Shaping a minibinder for a MarR-type protein from Halorientalis

The surface this binder covers is made of two helical stretches and the loops and strand beside them, with nonpolar side chains lying among charged ones. It belongs to an HTH marR-type domain-containing protein from Halorientalis, and the sequence shown may be a single domain of that protein.

Target sequence: MSDAITAFERRLLSELATEERPPAALAVALDTDLGTILETTAALQARGLLERQGFDTCRLTDRGREHLAERPA

The starting minibinder, 89 residues long: DERRLLRRMRKNLRAFLELLDSPGAREQYRVVYEQFSYMVSASDFARRIFSSLRRALPPPAEDDEELEEDIEELKEVIREALEIVEELL

Folding the sequences together gives this model.
Amino acid sequence: MSDAITAFERRLLSELATEERPPAALAVALDTDLGTILETTAALQARGLLERQGFDTCRLTDRGREHLAERPA
Amino acid sequence: DERRLLRRMRKNLRAFLELLDSPGAREQYRVVYEQFSYMVSASDFARRIFSSLRRALPPPAEDDEELEEDIEELKEVIREALEIVEELL
Repeated sequence: MSDAITAFERRLLSELATEERPPAALAVALDTDLGTILETTAALQARGLLERQGFDTCRLTDRGREHLAERPA
Repeated sequence: DERRLLRRMRKNLRAFLELLDSPGAREQYRVVYEQFSYMVSASDFARRIFSSLRRALPPPAEDDEELEEDIEELKEVIREALEIVEELL
């Protein structure tokens, strides 16, 4: 399937598995810059894998949880 | 619910401070500034609880020497915002 997520995207979604997190907290957790997180979360939201409420928080959608359950290609 | 929003704000504010304390603070200053500015003004609730923040956020400095001062000033405003949020929780 050509819709595979990258390893970094998988790590990001995994951070949301137990609780929602704001983008800045994701940047801290993934040891990367906030700009990268904002771009990545926007792309994942466009694919329906997470929902981002502005800069307040991110949370997984049902589709995002399904992708996490899949083994990486 | 206002308490859930406050807890999310607290997480955000703490993360902003960590990013500004990191070695990459200079590269991240403008993005953190924009995100913080948005958070404190994005809703009627945010504008209400942060109305006591007296200083305007410093604009990004044009030269490297002033950028360190601007980073420290932004951190102080973020700490003040964090105190407000923690007082309400």

All structures and binding outcomes here are computational estimates, and none has been measured. Each trial mutates the template, meaning the best design so far, and is compared with it. The first template is the starting design, which has no reliable predicted position on the target.

Q: The first trial is N12F, in the binder's first helix, where Asn12 has no contacts that can be assigned. What does an aromatic ring do here?

A: It is expected to hurt. The variant cannot be placed reliably either, so there are no contacts to explain the result.

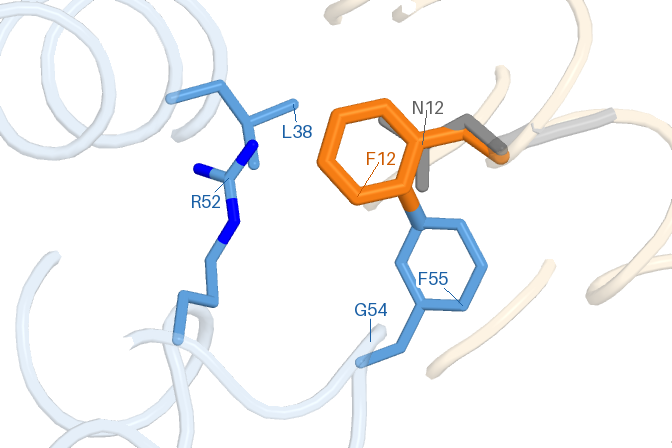
N12F, with the old binder laid onto the new pose, shows the old side chain in gray, the new one in orange, and target Leu38, Arg52 and Phe55 in blue. Each close-up shows one of several predicted models, with close polar atoms joined by dashes; the discussion ignores those that don't recur across predictions.

Q: Binder Ala15, a turn along the same helix, also has no known partner. How does A15M fare?

A: The long, flexible methionine is expected to hurt. How the binder sits remains uncertain, and the template keeps its alanine.

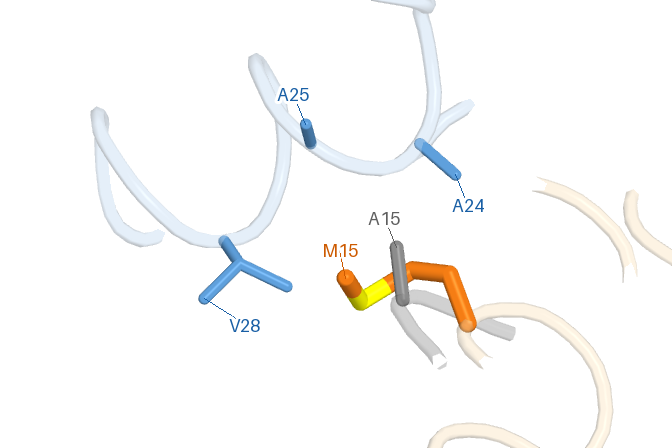
A15M with target Ala24, Ala25 and Val28.

Q: What about A15W, which gives that alanine's place to the largest side chain?

A: Tryptophan is expected to hurt as well. It offers a broad nonpolar face, yet no dependable binding arrangement emerges.

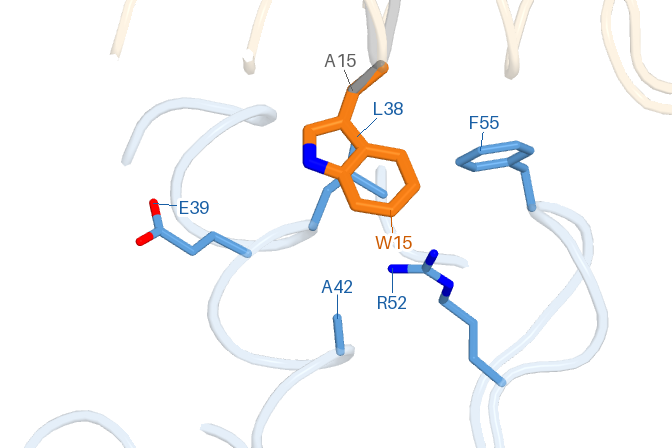
A15W near target Leu38, Glu39, Arg52 and Phe55, with the old binder laid onto the new pose.

Q: L19M exchanges binder Leu19, another first-helix residue without assigned contacts, for an unbranched chain of similar size. What follows?

A: The exchange is expected to hurt, so leucine stays. With the binder's placement still unresolved, the cause is unclear.

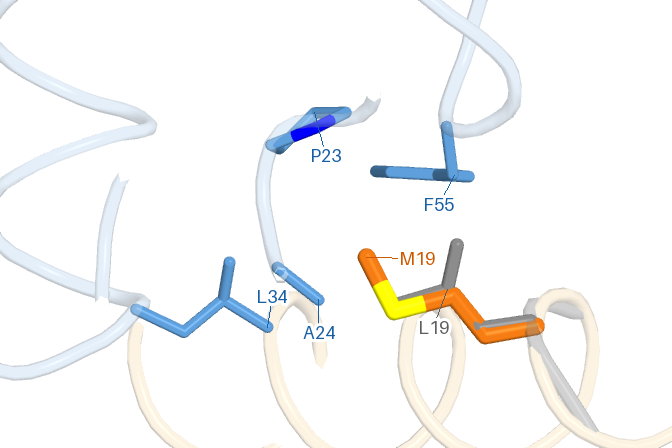
L19M near target Pro23, Ala24, Leu34 and Phe55, with the old binder laid onto the new pose.

Q: Back at binder Ala15, still without a defined partner, what does A15F do?

A: Like methionine and tryptophan, phenylalanine is expected to hurt and leaves the pose unsettled. Together these results suggest that bulk is unwelcome here.

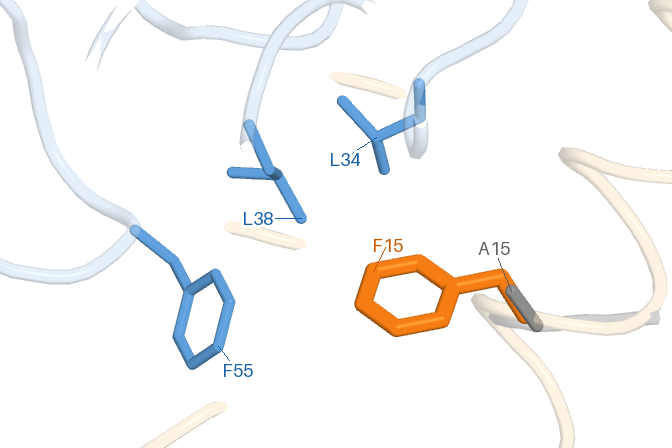
A15F near target Leu34, Leu38 and Phe55, with the old binder laid onto the new pose.

Q: K11E reverses the charge of binder Lys11, a first-helix residue with no established contacts. What is the effect?

A: This is expected to help greatly, and the variant becomes the template. The binder now takes a definite modelled position, with its Glu11 forming a salt bridge to target Arg21 and resting against target Pro22 and Ala25. Lysine would probably be repelled by that arginine, whereas glutamate can anchor the helix beside it.

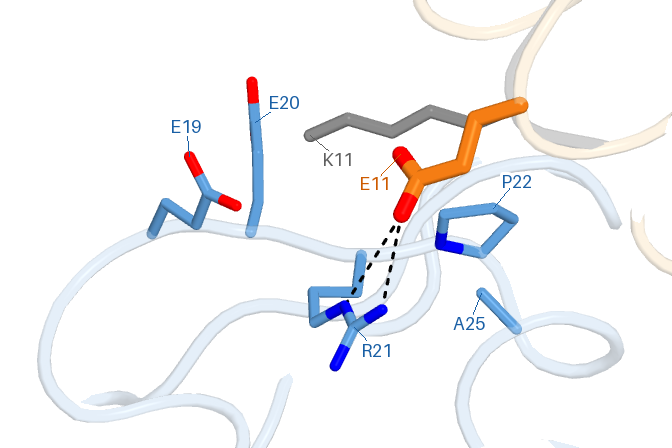
K11E with target Glu19, Glu20, Arg21, Pro22 and Ala25.

Q: Binder Glu76, in the fourth helix, makes no lasting contact with the target. What comes of E76A?

A: It is expected to make little difference and is not kept. Alanine has no steady partner either. Binder Arg8 loses touch with target Pro22, apparently at little cost.

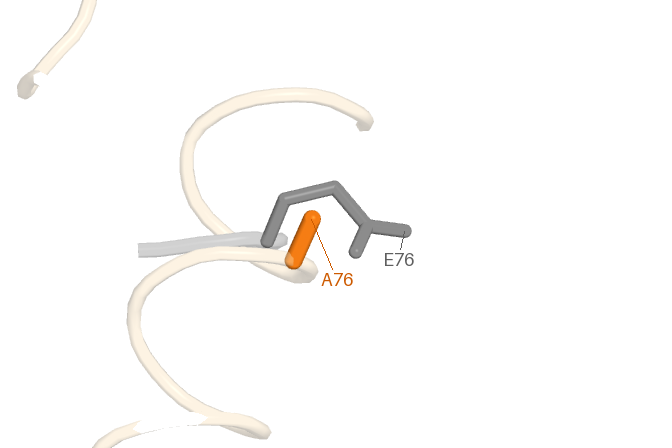
E76A, with no target residue close enough to be drawn.

Q: E18G removes the side chain of binder Glu18, which lies against target Val28 from the first helix. How does the design respond?

A: The removal is expected to hurt. Glycine gives up that contact, and binder Arg8 again leaves target Pro22. Lost packing may be responsible, as may glycine's tendency to loosen a helix.

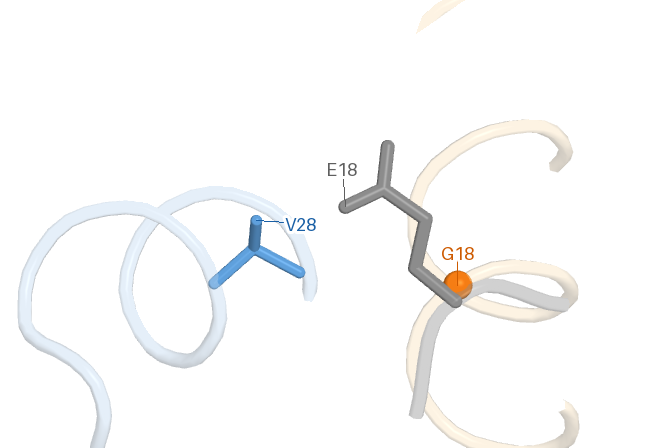
E18G with target Val28.

Q: What happens with L5Y+E11V+Q28R+Q35M? In the binder's first helix, Leu5 has no steady partner and Glu11 pairs with target Arg21. In its second, Gln28 touches target Asp33 and hydrogen-bonds to the backbone of target Leu34, while Gln35 meets target Leu34, Leu38 and Phe55.

A: The set is expected to hurt badly, and the binder no longer has a trustworthy pose. Losing the salt bridge is a plausible cause, though the other mutations may share the blame.

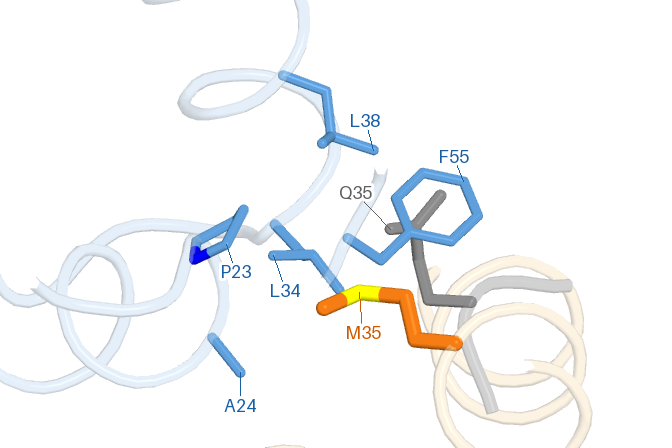
Q35M with target Pro23, Ala24, Leu34, Leu38 and Phe55.

Q: L5I+E11L+L19M+Q28N revisits binder Leu5, Glu11 and Gln28, and also changes binder Leu19, which nestles among target Ala24, Ala27, Val28 and Leu34. Where does that lead?

A: This combination, too, is expected to hurt severely, and the placement becomes uncertain. Both sets put a nonpolar residue in place of binder Glu11, which points toward the salt bridge without isolating it.

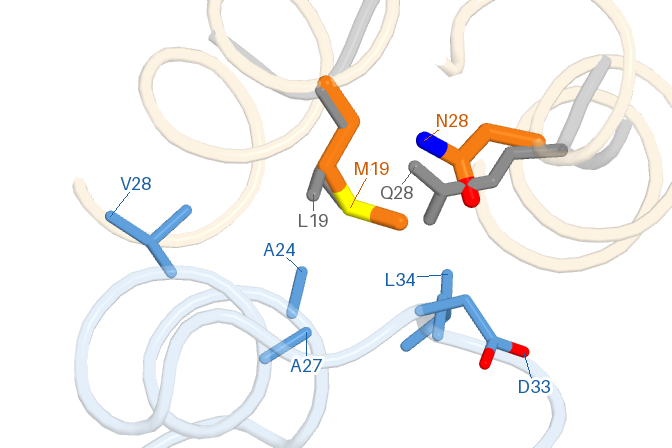
L19M+Q28N near target Ala24, Val28, Asp33 and Leu34, with the variant laid onto the earlier design's pose.

Q: In the template, binder Asn12 sits against target Pro22. What does shortening it with N12S do?

A: Serine is expected to help and joins the template. It keeps the proline contact, although binder Arg8 loses its own contact with that residue. A smaller polar side chain may simply fit this spot more comfortably.

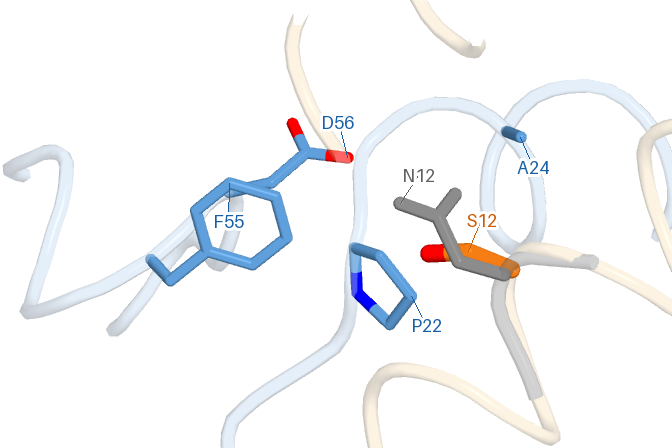
N12S with target Pro22, Ala24, Phe55 and Asp56.

Q: S12H puts a ring where binder Ser12 meets target Pro22. How does it compare?

A: Histidine is expected to hurt a great deal. It reaches target Ala24 and Asp56 as well as Pro22, and binder Leu19 picks up target Ala24. More contacts need not mean a better fit, and the ring probably crowds the site.

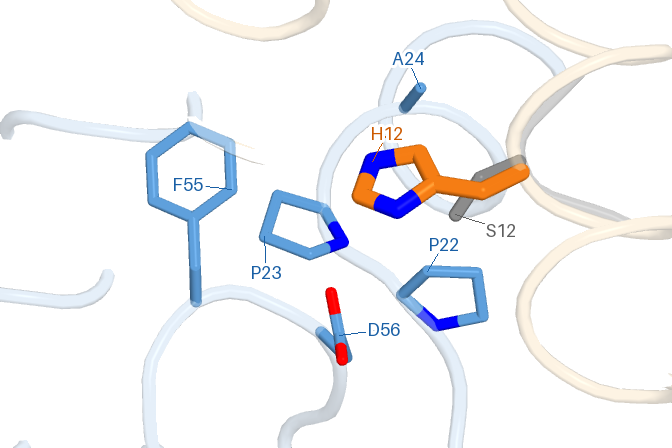
S12H with target Pro22, Ala24, Phe55 and Asp56.

Q: Binder Asp1, in the loop that begins the chain, has no steady contact with the target. What does D1S bring?

A: The mutation is expected to help and is carried forward. Serine has no regular partner either, so the contacts do not explain the gain.

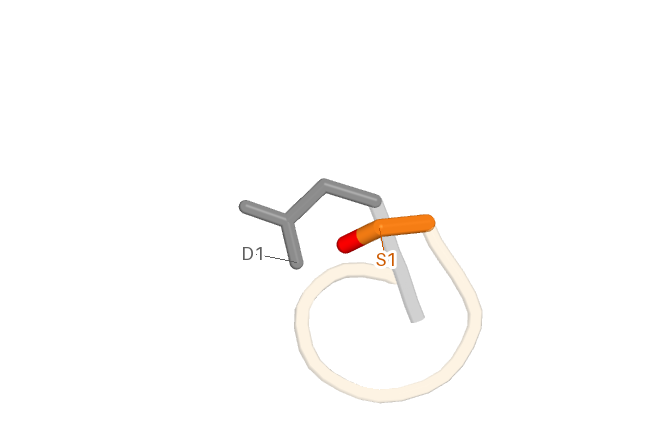
D1S, with no target residue near enough to be shown.

Q: Binder Gln28 leans on target Asp33 and hydrogen-bonds to the backbone of target Leu34. What is the result of Q28H?

A: It is expected to hurt sharply. Histidine still touches the aspartate, but the hydrogen bond disappears and binder Gln35 parts from target Leu34. The rigid ring probably cannot aim a polar group at that backbone as an amide can.

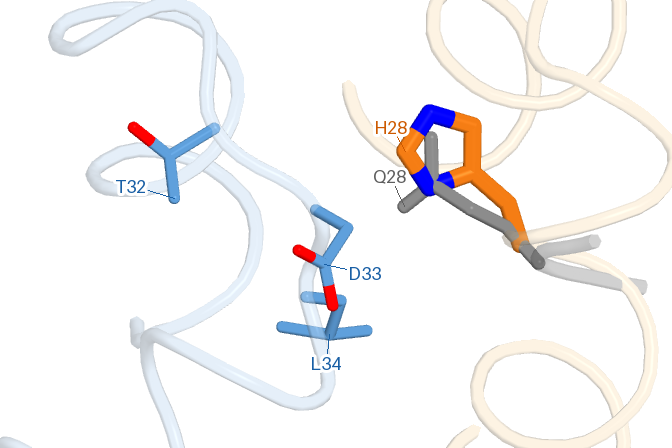
Q28H with target Thr32, Asp33 and Leu34.

Q: How does E11Q+E18V+V32F+Y38W fare? Binder Glu11 pairs with target Arg21, and binder Glu18 touches target Val28. In the binder's second helix, Val32 grazes target Leu34 and Tyr38 lies against target Phe55.

A: Together they are expected to hurt. Binder Gln11 stays against target Pro22 and Ala25 but forms no salt bridge, while binder Val18, Phe32 and Trp38 meet target Val28, Leu34 and Phe55, respectively. Binder Leu19 trades target Leu34 for Ala24, and the hydrogen bond from binder Gln28 shifts to the backbone of target Gly35. Either the missing charge or the added bulk could be responsible.

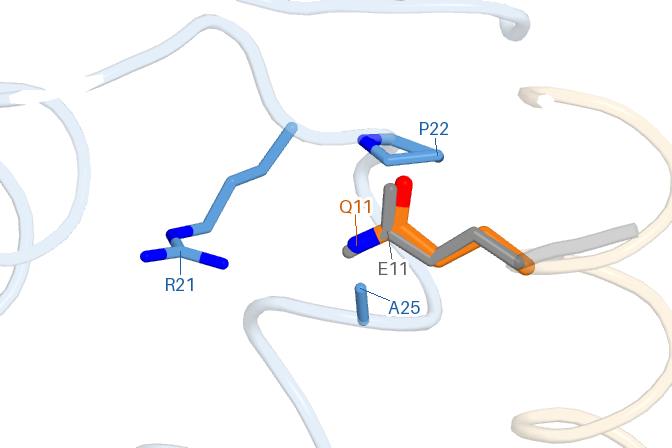
E11Q with target Arg21, Pro22 and Ala25.

Q: Q28N+Y38G shortens binder Gln28, beside target Asp33 and Leu34, and removes the ring that binder Tyr38 sets against target Phe55. What happens?

A: The pair is expected to help, and both enter the template. Binder Asn28 preserves the aspartate contact and the backbone hydrogen bond, while binder Gly38 only brushes the phenylalanine. The shorter amide may fit better, or losing the ring may ease crowding; this trial cannot separate the two. Q28N also appeared in a discarded set, where its companions may have been the problem.

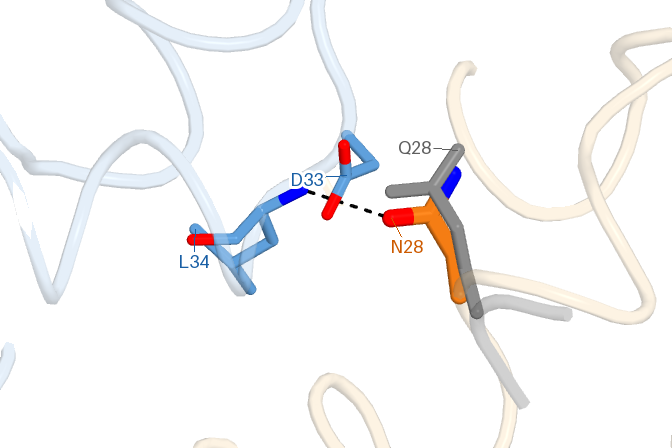
Q28N with target Asp33 and Leu34.

Q: Binder Ser12 still rests on target Pro22. What if S12M lengthens it?

A: Methionine is expected to hurt, so serine remains. The longer chain keeps the proline contact and extends to target Phe55. Serine outperforms asparagine, histidine and methionine, and phenylalanine trails asparagine, so space here seems limited.

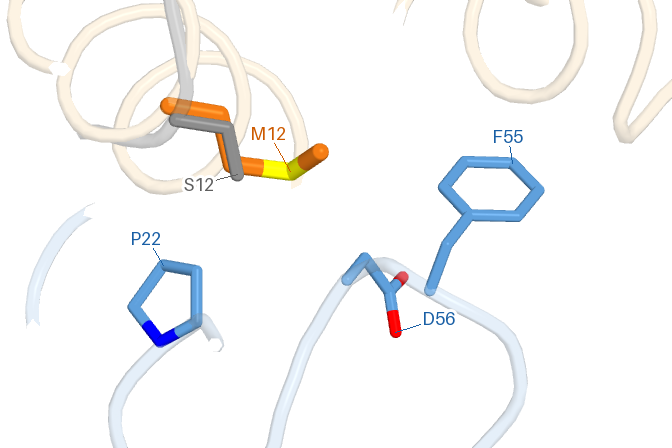
S12M with target Pro22, Phe55 and Asp56.

Q: Binder Ala15 now lies against target Ala24. What do the two extra methyl groups of A15V do?

A: They are expected to hurt greatly, and the binder can no longer be placed with confidence. Two facing alanines probably let the helices approach closely, leaving no room for a branch. That reading agrees with the larger residues tried here earlier.

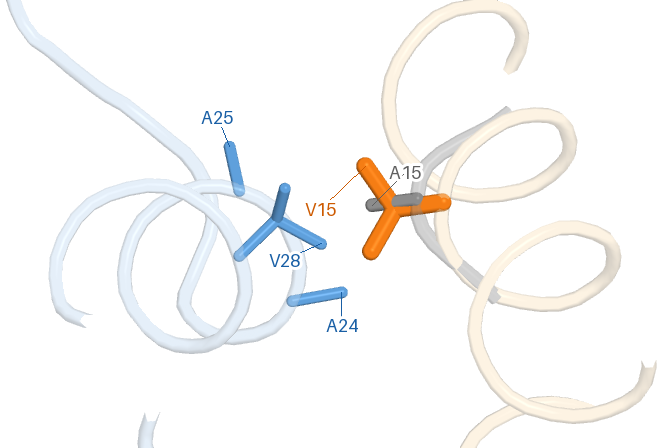
A15V with target Ala24, Ala25 and Val28.

Q: What comes of R8Y+M9K+E27R+V31A? In the binder's first helix, Arg8 forms a salt bridge with target Glu20 and touches target Asp56, while Met9 has no steady partner. In its second, Glu27 also lacks one, and Val31 meets target Leu34 and Gly35.

A: This set is expected to help and becomes the template. Binder Lys9 forms a salt bridge with target Asp56, and binder Arg27 forms one with target Asp33. Binder Tyr8 lies against target Glu20 and Thr57 without the old salt bridge, and binder Ala31 keeps only target Leu34. Elsewhere, binder Asn28 gains a hydrogen bond to target Asp33, binder Leu19 picks up target Ala24, and binder Met39 leaves target Phe55. Matching both aspartates with positive charges is a likely contributor, but no single mutation can be credited.

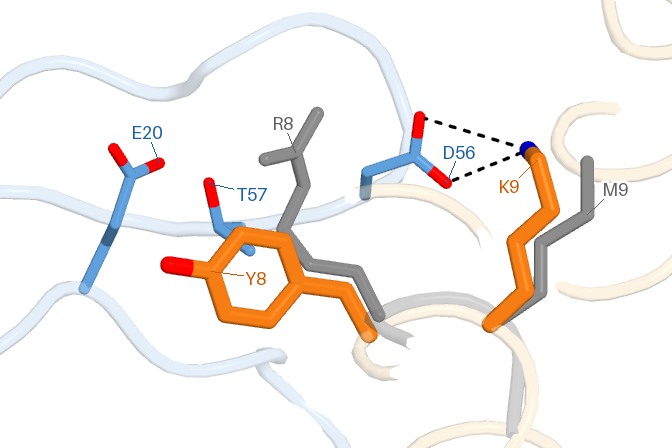
R8Y+M9K with target Glu20, Asp56 and Thr57.

That template is the best design overall and is predicted to bind far better than the start. It carries D1S+R8Y+M9K+K11E+N12S+E27R+Q28N+V31A+Y38G.

Final sequence: SERRLLRYKRESLRAFLELLDSPGARRNYRAVYEQFSGMVSASDFARRIFSSLRRALPPPAEDDEELEEDIEELKEVIREALEIVEELL

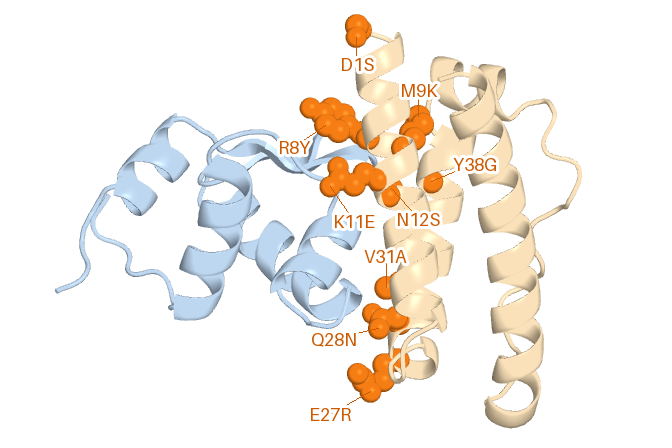
The whole final complex, with the target pale blue, the binder pale orange and the side chains that differ from the start as orange spheres.

For this target, the predictions favor two binder helices that combine close nonpolar packing with matched charges. The clearest preference is for glutamate at binder position 11, facing target Arg21. Small residues belong nearby, with serine at binder position 12 against target Pro22 and alanine at 15 against target Ala24. At binder position 28, the predictions favor an amide that can hydrogen-bond to the backbone of target Leu34. Positive side chains at binder positions 9 and 27 complement target Asp56 and Asp33, though their support comes only from a combined trial.

Around these, binder Phe16 and Leu19 cover the nonpolar patch at target Ala24, binder Glu18 rests on target Val28, and binder Gln35 and Ala42 meet target Phe55. The predictions argue against removing the negative charge at binder position 11, enlarging 12 or 15, cutting 18 back to glycine, or placing histidine at 28.